Biochemist: Which surface of the target, a bacterial NIL domain-containing protein, does this antibody Fv cover?

Target: MTSARFHLTFPEHLISEPVIHRVGSEFGLVTNIRRANIEERYAWVILEMDGPEEAIARAVEWLASQGVQVDRIEG

Starting Fv: VH: QVQLVQSGAEVKKPGASVKVSCKASGYTSTFYSMHWVRQAPGQGLEWMGRISLYLDDIKYAPRLQDRVTMTRDTSTSTVYMELSSLRSEDTAVYYCARWDYLSKDPQVVWGQGTTVTVSS VL: DVVMTQSPLSLPVTLGQPASISCKSSQSLVYNNGNNYLNWFQQRPGQSPRRLIYKASNRASGVPDRFSGSGSGTDFTLKISRVEAEDVGVYYCMQTMHSPYTFGQGTRLEIK

Folding the sequences together gives this model.
């Protein structure tokens, strides 16, 4: 088990998609939205992910493959 | 194929420090976790800690956290483990192990081991 | 720390016969995604370890199909269907569910 925080920047076509729900449901991660700014054409989220290290790694790779910019942040 | 080559054997006195290097060569992915594991003579394996490139953090085994430091040099593809305030019970073979979680066949690659002997 | 307990600690086996190694953890290793974060490693004499099994039951690439892993939660088993001379060595289970990561004591497999 570990916890890590990421700044996620969403491309416009993903703003209306349930991306964070899929991170939780498809990878079995506990997710916590720490901060967010969601507008019609612009969105970013600070997402905390809790789970096994491998599960977080797979979710990060999946987000990147969908076109989400994923930046690890502290605290 | 990724290969891990560790620095050579070391003989140290109690109270000194040792810094073991682990250099990766060959094809490598950008996401991995580098672990350090040691094995005292005739004993089992002990996890010391790891550097995670995909979490961008370092975790140490609590028993060792006051004495161990792990660092990396991306320009040379090298990871280092430094253990300070050495004691005779730190005599062991020290292994680096690279964990790749992202492939369909996730791999663990081990270095050849570095023998560290601590004696008076 | 999660304690990993292997049995037996010494396993003499007749060549060609099956072998079975138990690994029990002091805490559950199954996560809510259904995965058990339990690995099996083999260390041949004088060599670095290599991974045989990951996530309790998945054989790593290049590992012969006579090796299989099973179990869930706290109880896990490594089986070798027909022991060969090259299987001599020490076998370790290792959990990666809870920090710090921990190994079992090891099971020494020998041909009798």
């Amino acid at each position: 088990m570990t916890s890590a925080r990421f700044h996620l920047t969403f491309p416009e076509h993903l703003i209306s998609e349930p991306v964070i729900h899929r991170v939780g449901s498809e990878f079995g991660l506990v997710t916590n939205i720490r901060r967010a700014n969601i507008e019609e054409r612009y969105a970013w989220v600070i997402l905390e992910m809790d789970g096994p290290e491998e599960a977080i790694a797979r979710a990060v790779e999946w987000l990147a493959s969908q076109g989400v910019q994923v930046d690890r942040i502290e605290g | 194929q990724v290969q891990l080559v560790q620095s050579g054997a070391e003989v140290k006195k109690p109270g000194a420090s040792v810094k073991v290097s682990c250099k990766a060569s060959g094809y490598t992915s950008t996401f991995y976790s580098m672990h350090w594991v040691r094995q005292a003579p005739g004993q089992g394996l002990e996890w010391m800690g790891r550097i995670s490139l995909y979490l961008d953090d370092i975790k140490y085994a609590p028993r060792l956290q006051d004495r161990v430091t792990m660092t990396r040099d991306t320009s040379t593809s090298t990871v280092y483990m430094e253990l300070s305030s050495l004691r005779s019970e730190d005599t062991a073979v020290y292994y680096c192990a690279r964990w790749d979680y992202l492939s369909k066949d996730p791999q663990v690659v081990w270095g050849q081991g570095t023998t560290v002997t601590v004696s008076s | 720390d999660v304690v990993m307990t292997q049995s037996p600690l010494s396993l003499p086996v007749t060549l060609g016969q099956p072998a079975s190694i138990s690994c029990k953890s002091s805490q559950s290793l199954v996560y809510n995604n259904g995965n058990n974060y339990l690995n099996w490693f083999q260390q041949r004499p004088g060599q670095s370890p290599r991974r045989l099994i990951y996530k309790a039951s998945n054989r790593a690439s290049g590992v012969p199909d006579r090796f299989s892993g099973s179990g869930s939660g706290t109880d896990f088993t490594l089986k070798i269907s027909r022991v060969e001379a090259e299987d001599v060595g020490v076998y370790y289970c290792m959990q990666t569910m809870h920090s710090p990561y921990t190994f079992g004591q090891g099971t020494r497999l020998e041909i009798k």

Structural biologist: Mainly a helix carrying Glu53, Glu54, Ala57, Arg58 and Glu61, with Met1, Gly28, Pro52 and Arg72 nearby. Binder residues are marked HC or LC for heavy or light chain, unmarked ones are the target's, and numbering is sequential along each chain. All structures and binding effects here are computed, and none has been checked by experiment.

Biochemist: What comes of the opening round, HC Ser52→Ile with LC Tyr31→Ser?

Structural biologist: It scores below the starting design, which remains the incumbent. HC Ser52 in CDR-H2 hydrogen-bonds to Glu53, while LC Tyr31 in CDR-L1 lies against Met1, Gly28, Gly51 and Pro52. The variant cannot be placed reliably, and neither mutation can be singled out.

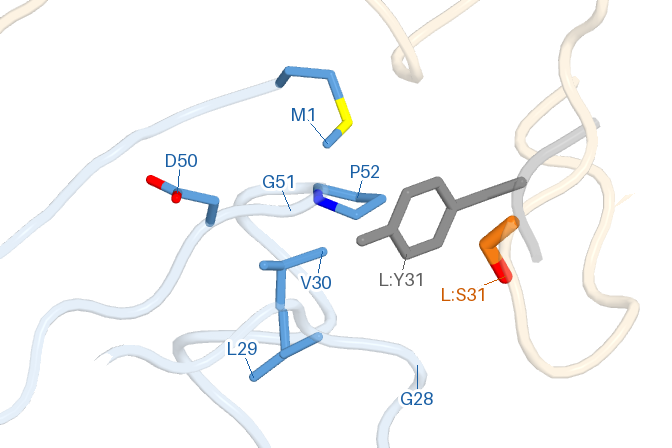
LC Tyr31→Ser, with the old side chain gray, the new one orange, and target residues including Met1, Gly28 and Pro52 blue. The close-ups each come from a single predicted structure, whose polar contacts are dashed; a bond that most other predictions lack is treated as absent in the text.

Biochemist: And LC Tyr31→Trp?

Structural biologist: That is expected to enhance affinity and is carried forward. Tryptophan gives up a hydrogen bond to the Asp50 backbone but keeps the one to Gly28, and still covers Met1, Gly51 and Pro52. Its broader ring probably suits this patch of backbone and nonpolar side chains.

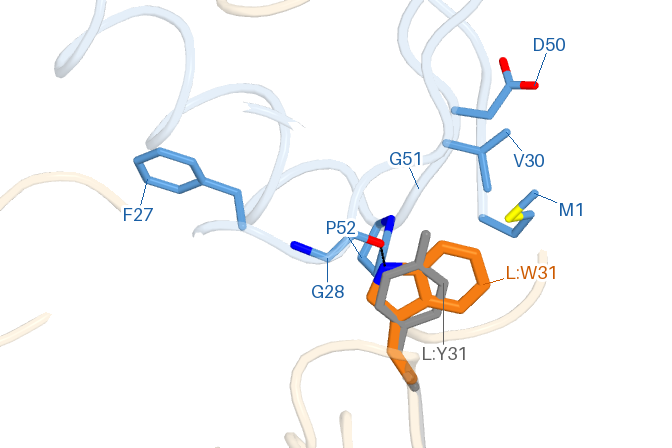
LC Tyr31→Trp beside Met1, Gly28, Gly51 and Pro52.

Biochemist: What about HC Phe31→Gln with HC Ser103→Gly?

Structural biologist: The predicted effect is positive, and both join the incumbent. Neither position, in CDR-H1 and CDR-H3 respectively, touches the target consistently just before or after the change, so the contacts leave the gain unexplained.

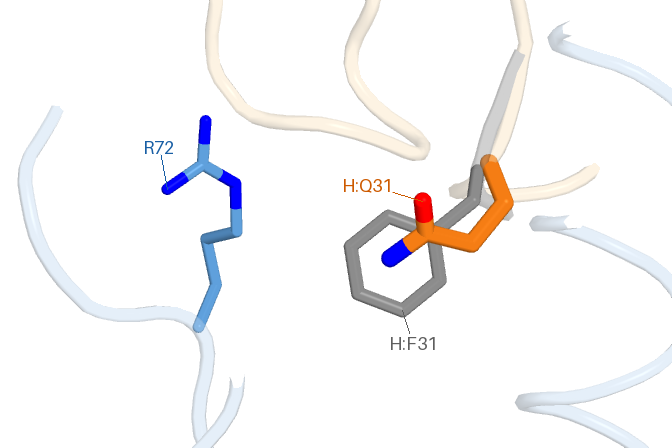
HC Phe31→Gln, shown with Arg72.

Biochemist: How does HC Ser52→Gly fare?

Structural biologist: It scores far below the incumbent. Glycine has no hydroxyl to offer Glu53 and only grazes Glu61 as the binder shifts. HC Ser33 and HC Leu55 also lose Glu53, suggesting that the serine helps hold this arrangement together.

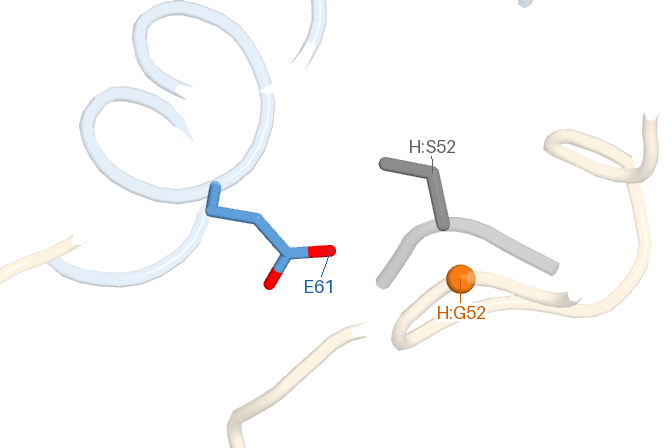
HC Ser52→Gly near Glu61, with the old binder laid onto the new pose.

Biochemist: And HC Ser52→Ile alone?

Structural biologist: It is expected to reduce affinity sharply. The binder moves again, setting isoleucine against Val60 and Glu61, while HC Ser33 and HC Arg50 lose contacts with Glu53. Since both smaller and larger replacements fare badly, the site seems to favor a compact hydrogen-bonding group.

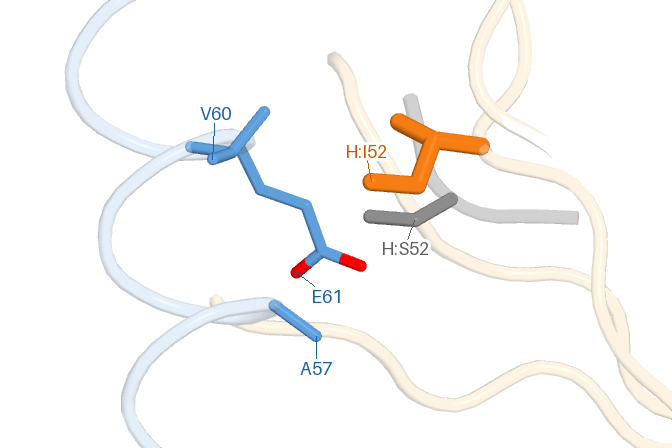
HC Ser52→Ile near Ala57, Val60 and Glu61, with the old binder laid onto the new pose.

Biochemist: What does HC Arg50→Tyr do alongside LC Tyr101→Pro?

Structural biologist: The predicted effect is strongly negative. In CDR-H2, tyrosine still touches Glu53 but cannot replace arginine's salt bridge. In CDR-L3, proline loses a marginal contact with that same glutamate. The missing charge is a plausible cause, though proline could also distort its loop.

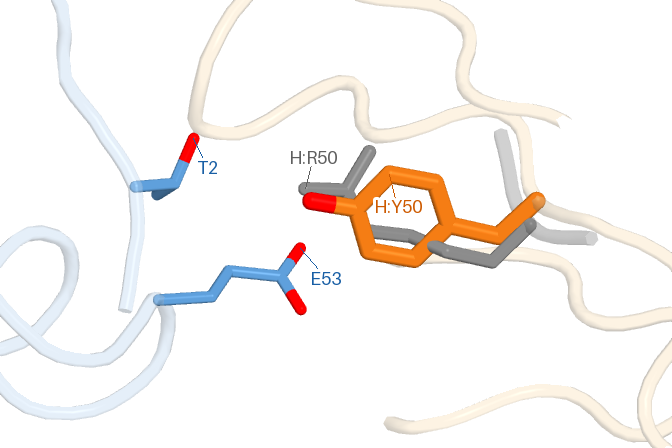
HC Arg50→Tyr beside Thr2 and Glu53.

Biochemist: How about HC Tyr101→Lys with LC Met97→Tyr?

Structural biologist: That pair scores far below the incumbent. HC Tyr101 in CDR-H3 rests on Glu53 and Glu54, hydrogen-bonding to Glu53 and, through its backbone, to Arg58. LC Met97 in CDR-L3 meets Met1 and Pro52. Two well-connected residues change at once, and no dependable structure emerges to show which matters more.

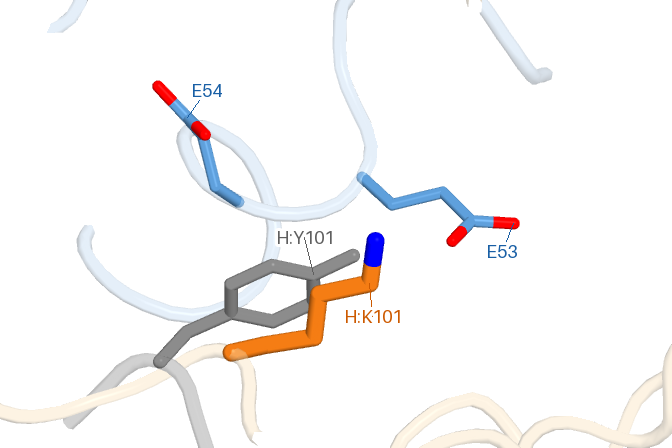
HC Tyr101→Lys beside Glu53 and Glu54.

Biochemist: What happens with HC Leu102→Tyr and LC Trp31→Ser?

Structural biologist: Together they are expected to reduce affinity. HC Leu102 in CDR-H3 spans Ala57, Arg58 and Glu61, whereas tyrosine reaches only Glu61. Serine, much smaller than tryptophan, makes no lasting contact with the Met1 and Pro52 patch. Either loss could contribute.

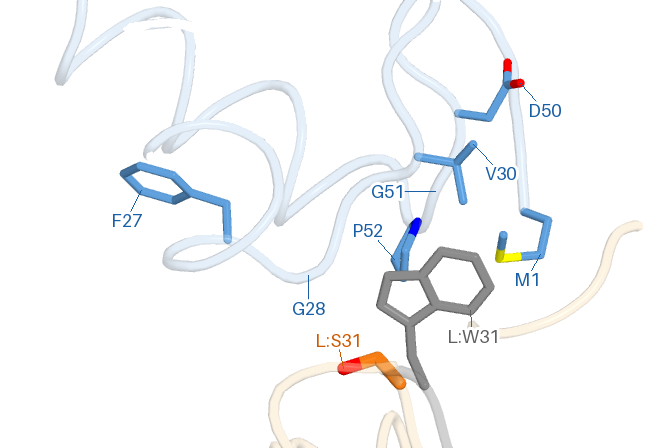
LC Trp31→Ser beside Met1, Gly28, Gly51 and Pro52.

Biochemist: And HC Leu55→Tyr?

Structural biologist: Its predicted effect is negative. This CDR-H2 leucine touches Thr2, Glu53 and Ile56; tyrosine trades Thr2 for Ala4, Phe6 and Ala57. However, HC Ser52 loses its hydrogen bond to Glu53, so the bulkier ring may gain its reach at a neighbor's expense.

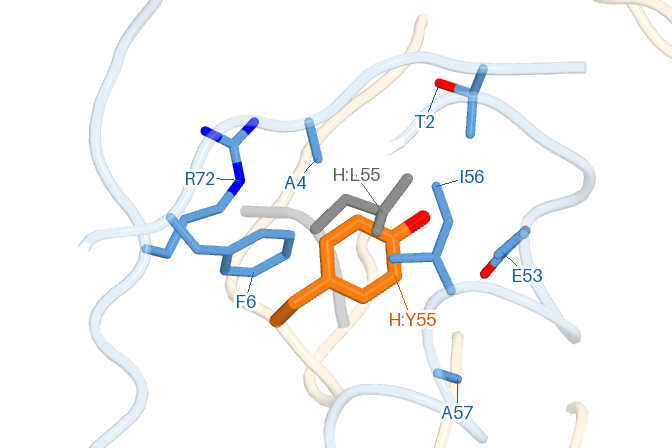
HC Leu55→Tyr among Ala4, Phe6, Glu53, Ile56 and Ala57.

Biochemist: Where does HC Gln31→Phe with LC Trp31→Ser land?

Structural biologist: It scores far below the incumbent, with no trustworthy placement on the target. HC Gln31 has no stable contact to lose, whereas LC Trp31 provides packing and the Gly28 hydrogen bond. Each variant with serine there fares poorly, which is suggestive, but each carries a second mutation.

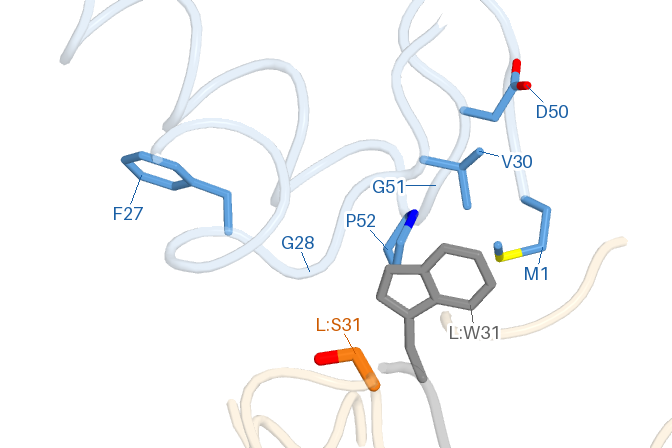
LC Trp31→Ser, shown with Met1, Gly28 and Pro52.

Biochemist: What about HC Leu102→Tyr with LC Ala56→Gly?

Structural biologist: They are expected to reduce affinity. Tyrosine again keeps only Glu61, and HC Ser33, HC Ser52 and HC Tyr101 all lose hydrogen bonds to Glu53. LC position 56, in CDR-L2, has no regular target contact either way, although glycine's flexibility could act indirectly.

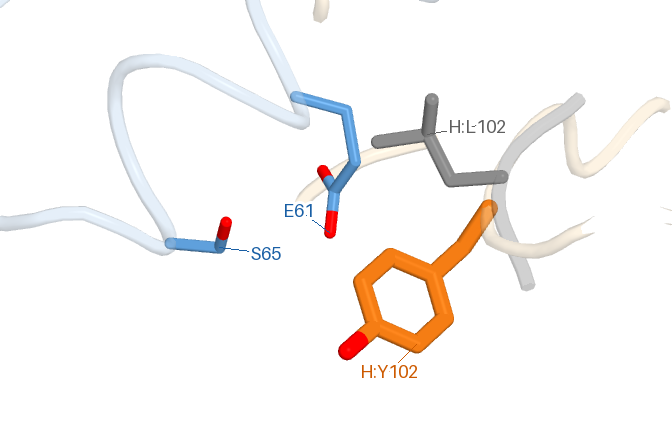
HC Leu102→Tyr near Glu61 and Ser65, with the old binder laid onto the new pose.

Biochemist: And HC Leu55→Val?

Structural biologist: It scores above the incumbent and replaces it. The binder shifts, and valine meets Ala64, giving up leucine's packing and its backbone hydrogen bond to Arg72. HC Ser33 switches from Glu53 to Glu61, HC Ser52 releases Glu53, and HC Gln31 reaches Ser65. The shorter side chain may permit a better fit farther along the helix, where those Glu53 hydrogen bonds are dispensable.

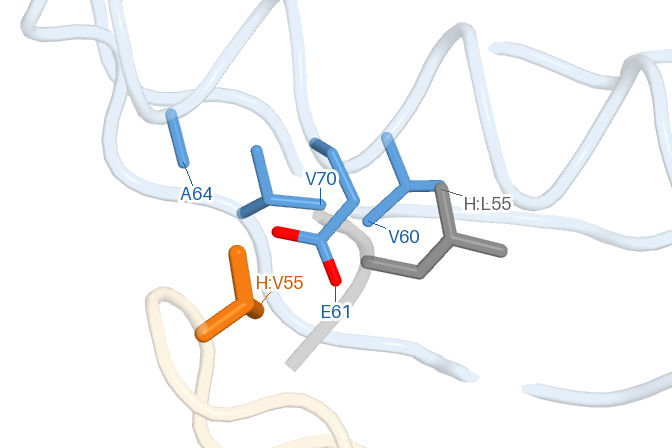
HC Leu55→Val near Val60, Ala64 and Val70, with the old binder laid onto the new pose.

Biochemist: How do LC Trp31→His and LC Tyr101→Pro fare?

Structural biologist: Their predicted effect is strongly negative. In the incumbent, the tryptophan covers Met1, Asp50, Gly51 and Pro52, and the tyrosine leans on Glu53. Both replacements offer less surface, which might explain it, but the variant's position is too uncertain to tell.

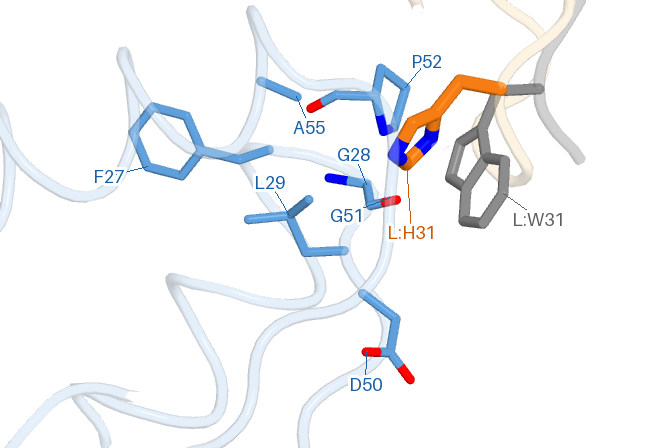
LC Trp31→His near Gly28, Asp50 and Pro52, with the variant laid onto the earlier pose.

Biochemist: What of HC Lys59→Arg with LC His98→Tyr?

Structural biologist: The pair is expected to enhance affinity, and both are kept. HC position 59 in CDR-H2 still touches Arg72 despite their like charges, and LC position 98 in CDR-L3 still lies against Met1 and hydrogen-bonds to its backbone. Elsewhere, HC Arg50 gains Ala57 and HC Val55 gains Val70, while LC Met97 loses its backbone bond to Met1. Packing may improve overall, but neither mutation can take the credit alone.

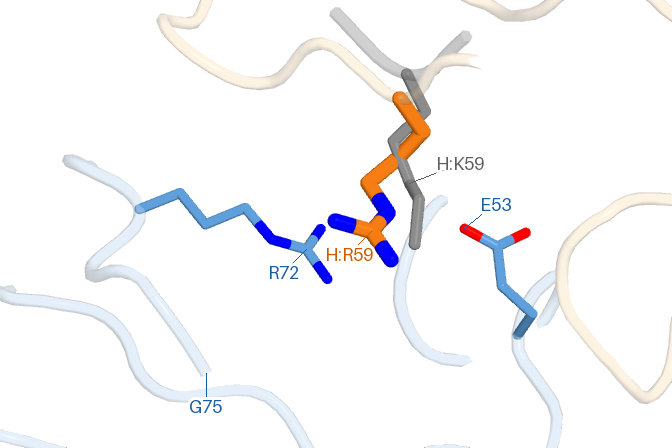
HC Lys59→Arg beside Glu53, Arg72 and Gly75.

Biochemist: And HC Arg50→Met?

Structural biologist: It scores far below the incumbent. Methionine loses both the Glu53 salt bridge and the Ala57 contact. Removing a positive charge near Arg72 apparently cannot compensate. Together with the tyrosine round, this isolated change suggests that pairing with Glu53 matters.

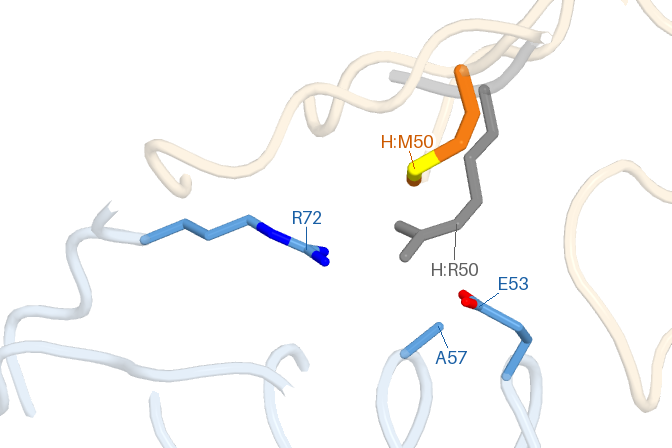
HC Arg50→Met beside Glu53, Ala57 and Arg72.

Biochemist: What does LC Tyr98→Arg do?

Structural biologist: The predicted effect is about neutral, so tyrosine stays. Arginine preserves the packing against Met1 and the hydrogen bond to its backbone. Histidine makes these too, so quite different side chains seem able to serve here.

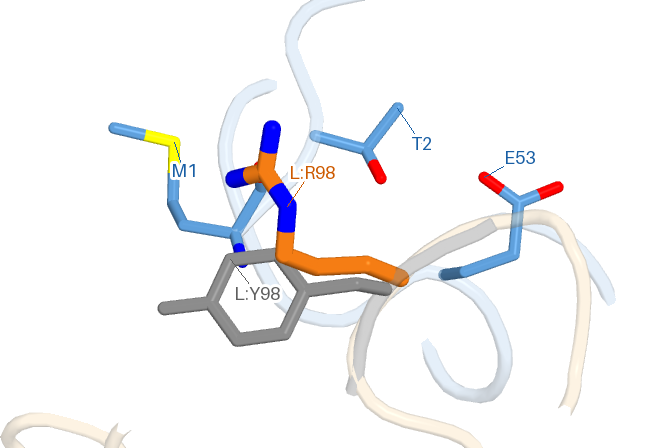
LC Tyr98→Arg beside Met1, Thr2 and Glu53.

Biochemist: And LC Tyr37→Phe with LC Thr96→Asn?

Structural biologist: They are expected to reduce affinity and are not kept. In CDR-L1, phenylalanine retains Pro52 and Glu54 and adds Ala55. In CDR-L3, asparagine keeps the backbone bond to Glu54 but loses threonine's additional hydrogen bond. That loss may matter, but HC Trp99 and LC Tyr101 gain bonds to Glu54, so the contacts give no clear explanation.

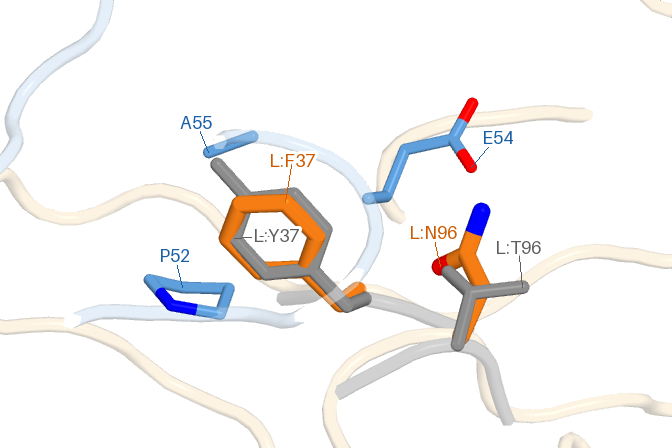
LC Tyr37→Phe and LC Thr96→Asn beside Pro52, Glu54 and Ala55.

Biochemist: Which design comes out best overall?

Structural biologist: The one carrying HC Phe31→Gln, HC Leu55→Val, HC Lys59→Arg, HC Ser103→Gly, LC Tyr31→Trp and LC His98→Tyr. It scores far above the start, and its interface is modeled with confidence.

Final Fv: VH: QVQLVQSGAEVKKPGASVKVSCKASGYTSTQYSMHWVRQAPGQGLEWMGRISLYVDDIRYAPRLQDRVTMTRDTSTSTVYMELSSLRSEDTAVYYCARWDYLGKDPQVVWGQGTTVTVSS VL: DVVMTQSPLSLPVTLGQPASISCKSSQSLVWNNGNNYLNWFQQRPGQSPRRLIYKASNRASGVPDRFSGSGSGTDFTLKISRVEAEDVGVYYCMQTMYSPYTFGQGTRLEIK

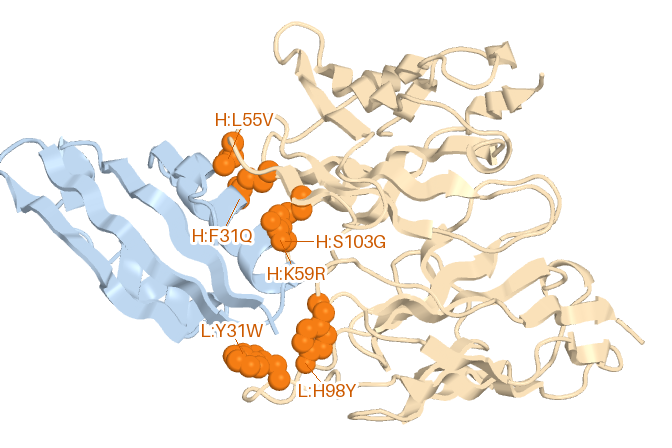
The final complex, with the target pale blue, the binder pale orange, and side chains that differ from the start as orange spheres.

Biochemist: So what does this target want from a binder?

Structural biologist: The predictions favor charged or polar partners for its acidic helix: HC Arg50 for Glu53, the small HC Ser52 for Glu61 in the final pose, and, less certainly, LC Thr96 for Glu54. They favor a broad aromatic ring, LC Trp31, over Met1, Gly51 and Pro52, and a compact nonpolar side chain, HC Val55, against Val60 and Val70. HC Tyr101 lies along Ala57, Arg58 and Glu61, while LC position 98 accepts tyrosine or arginine beside Met1.

They disfavor removing the charge at HC 50, glycine or isoleucine at HC 52, and tyrosine at HC 55. Smaller residues at LC 31, proline at LC 101, lysine at HC 101 and tyrosine at HC 102 also look unfavorable, though that evidence comes only from paired mutations.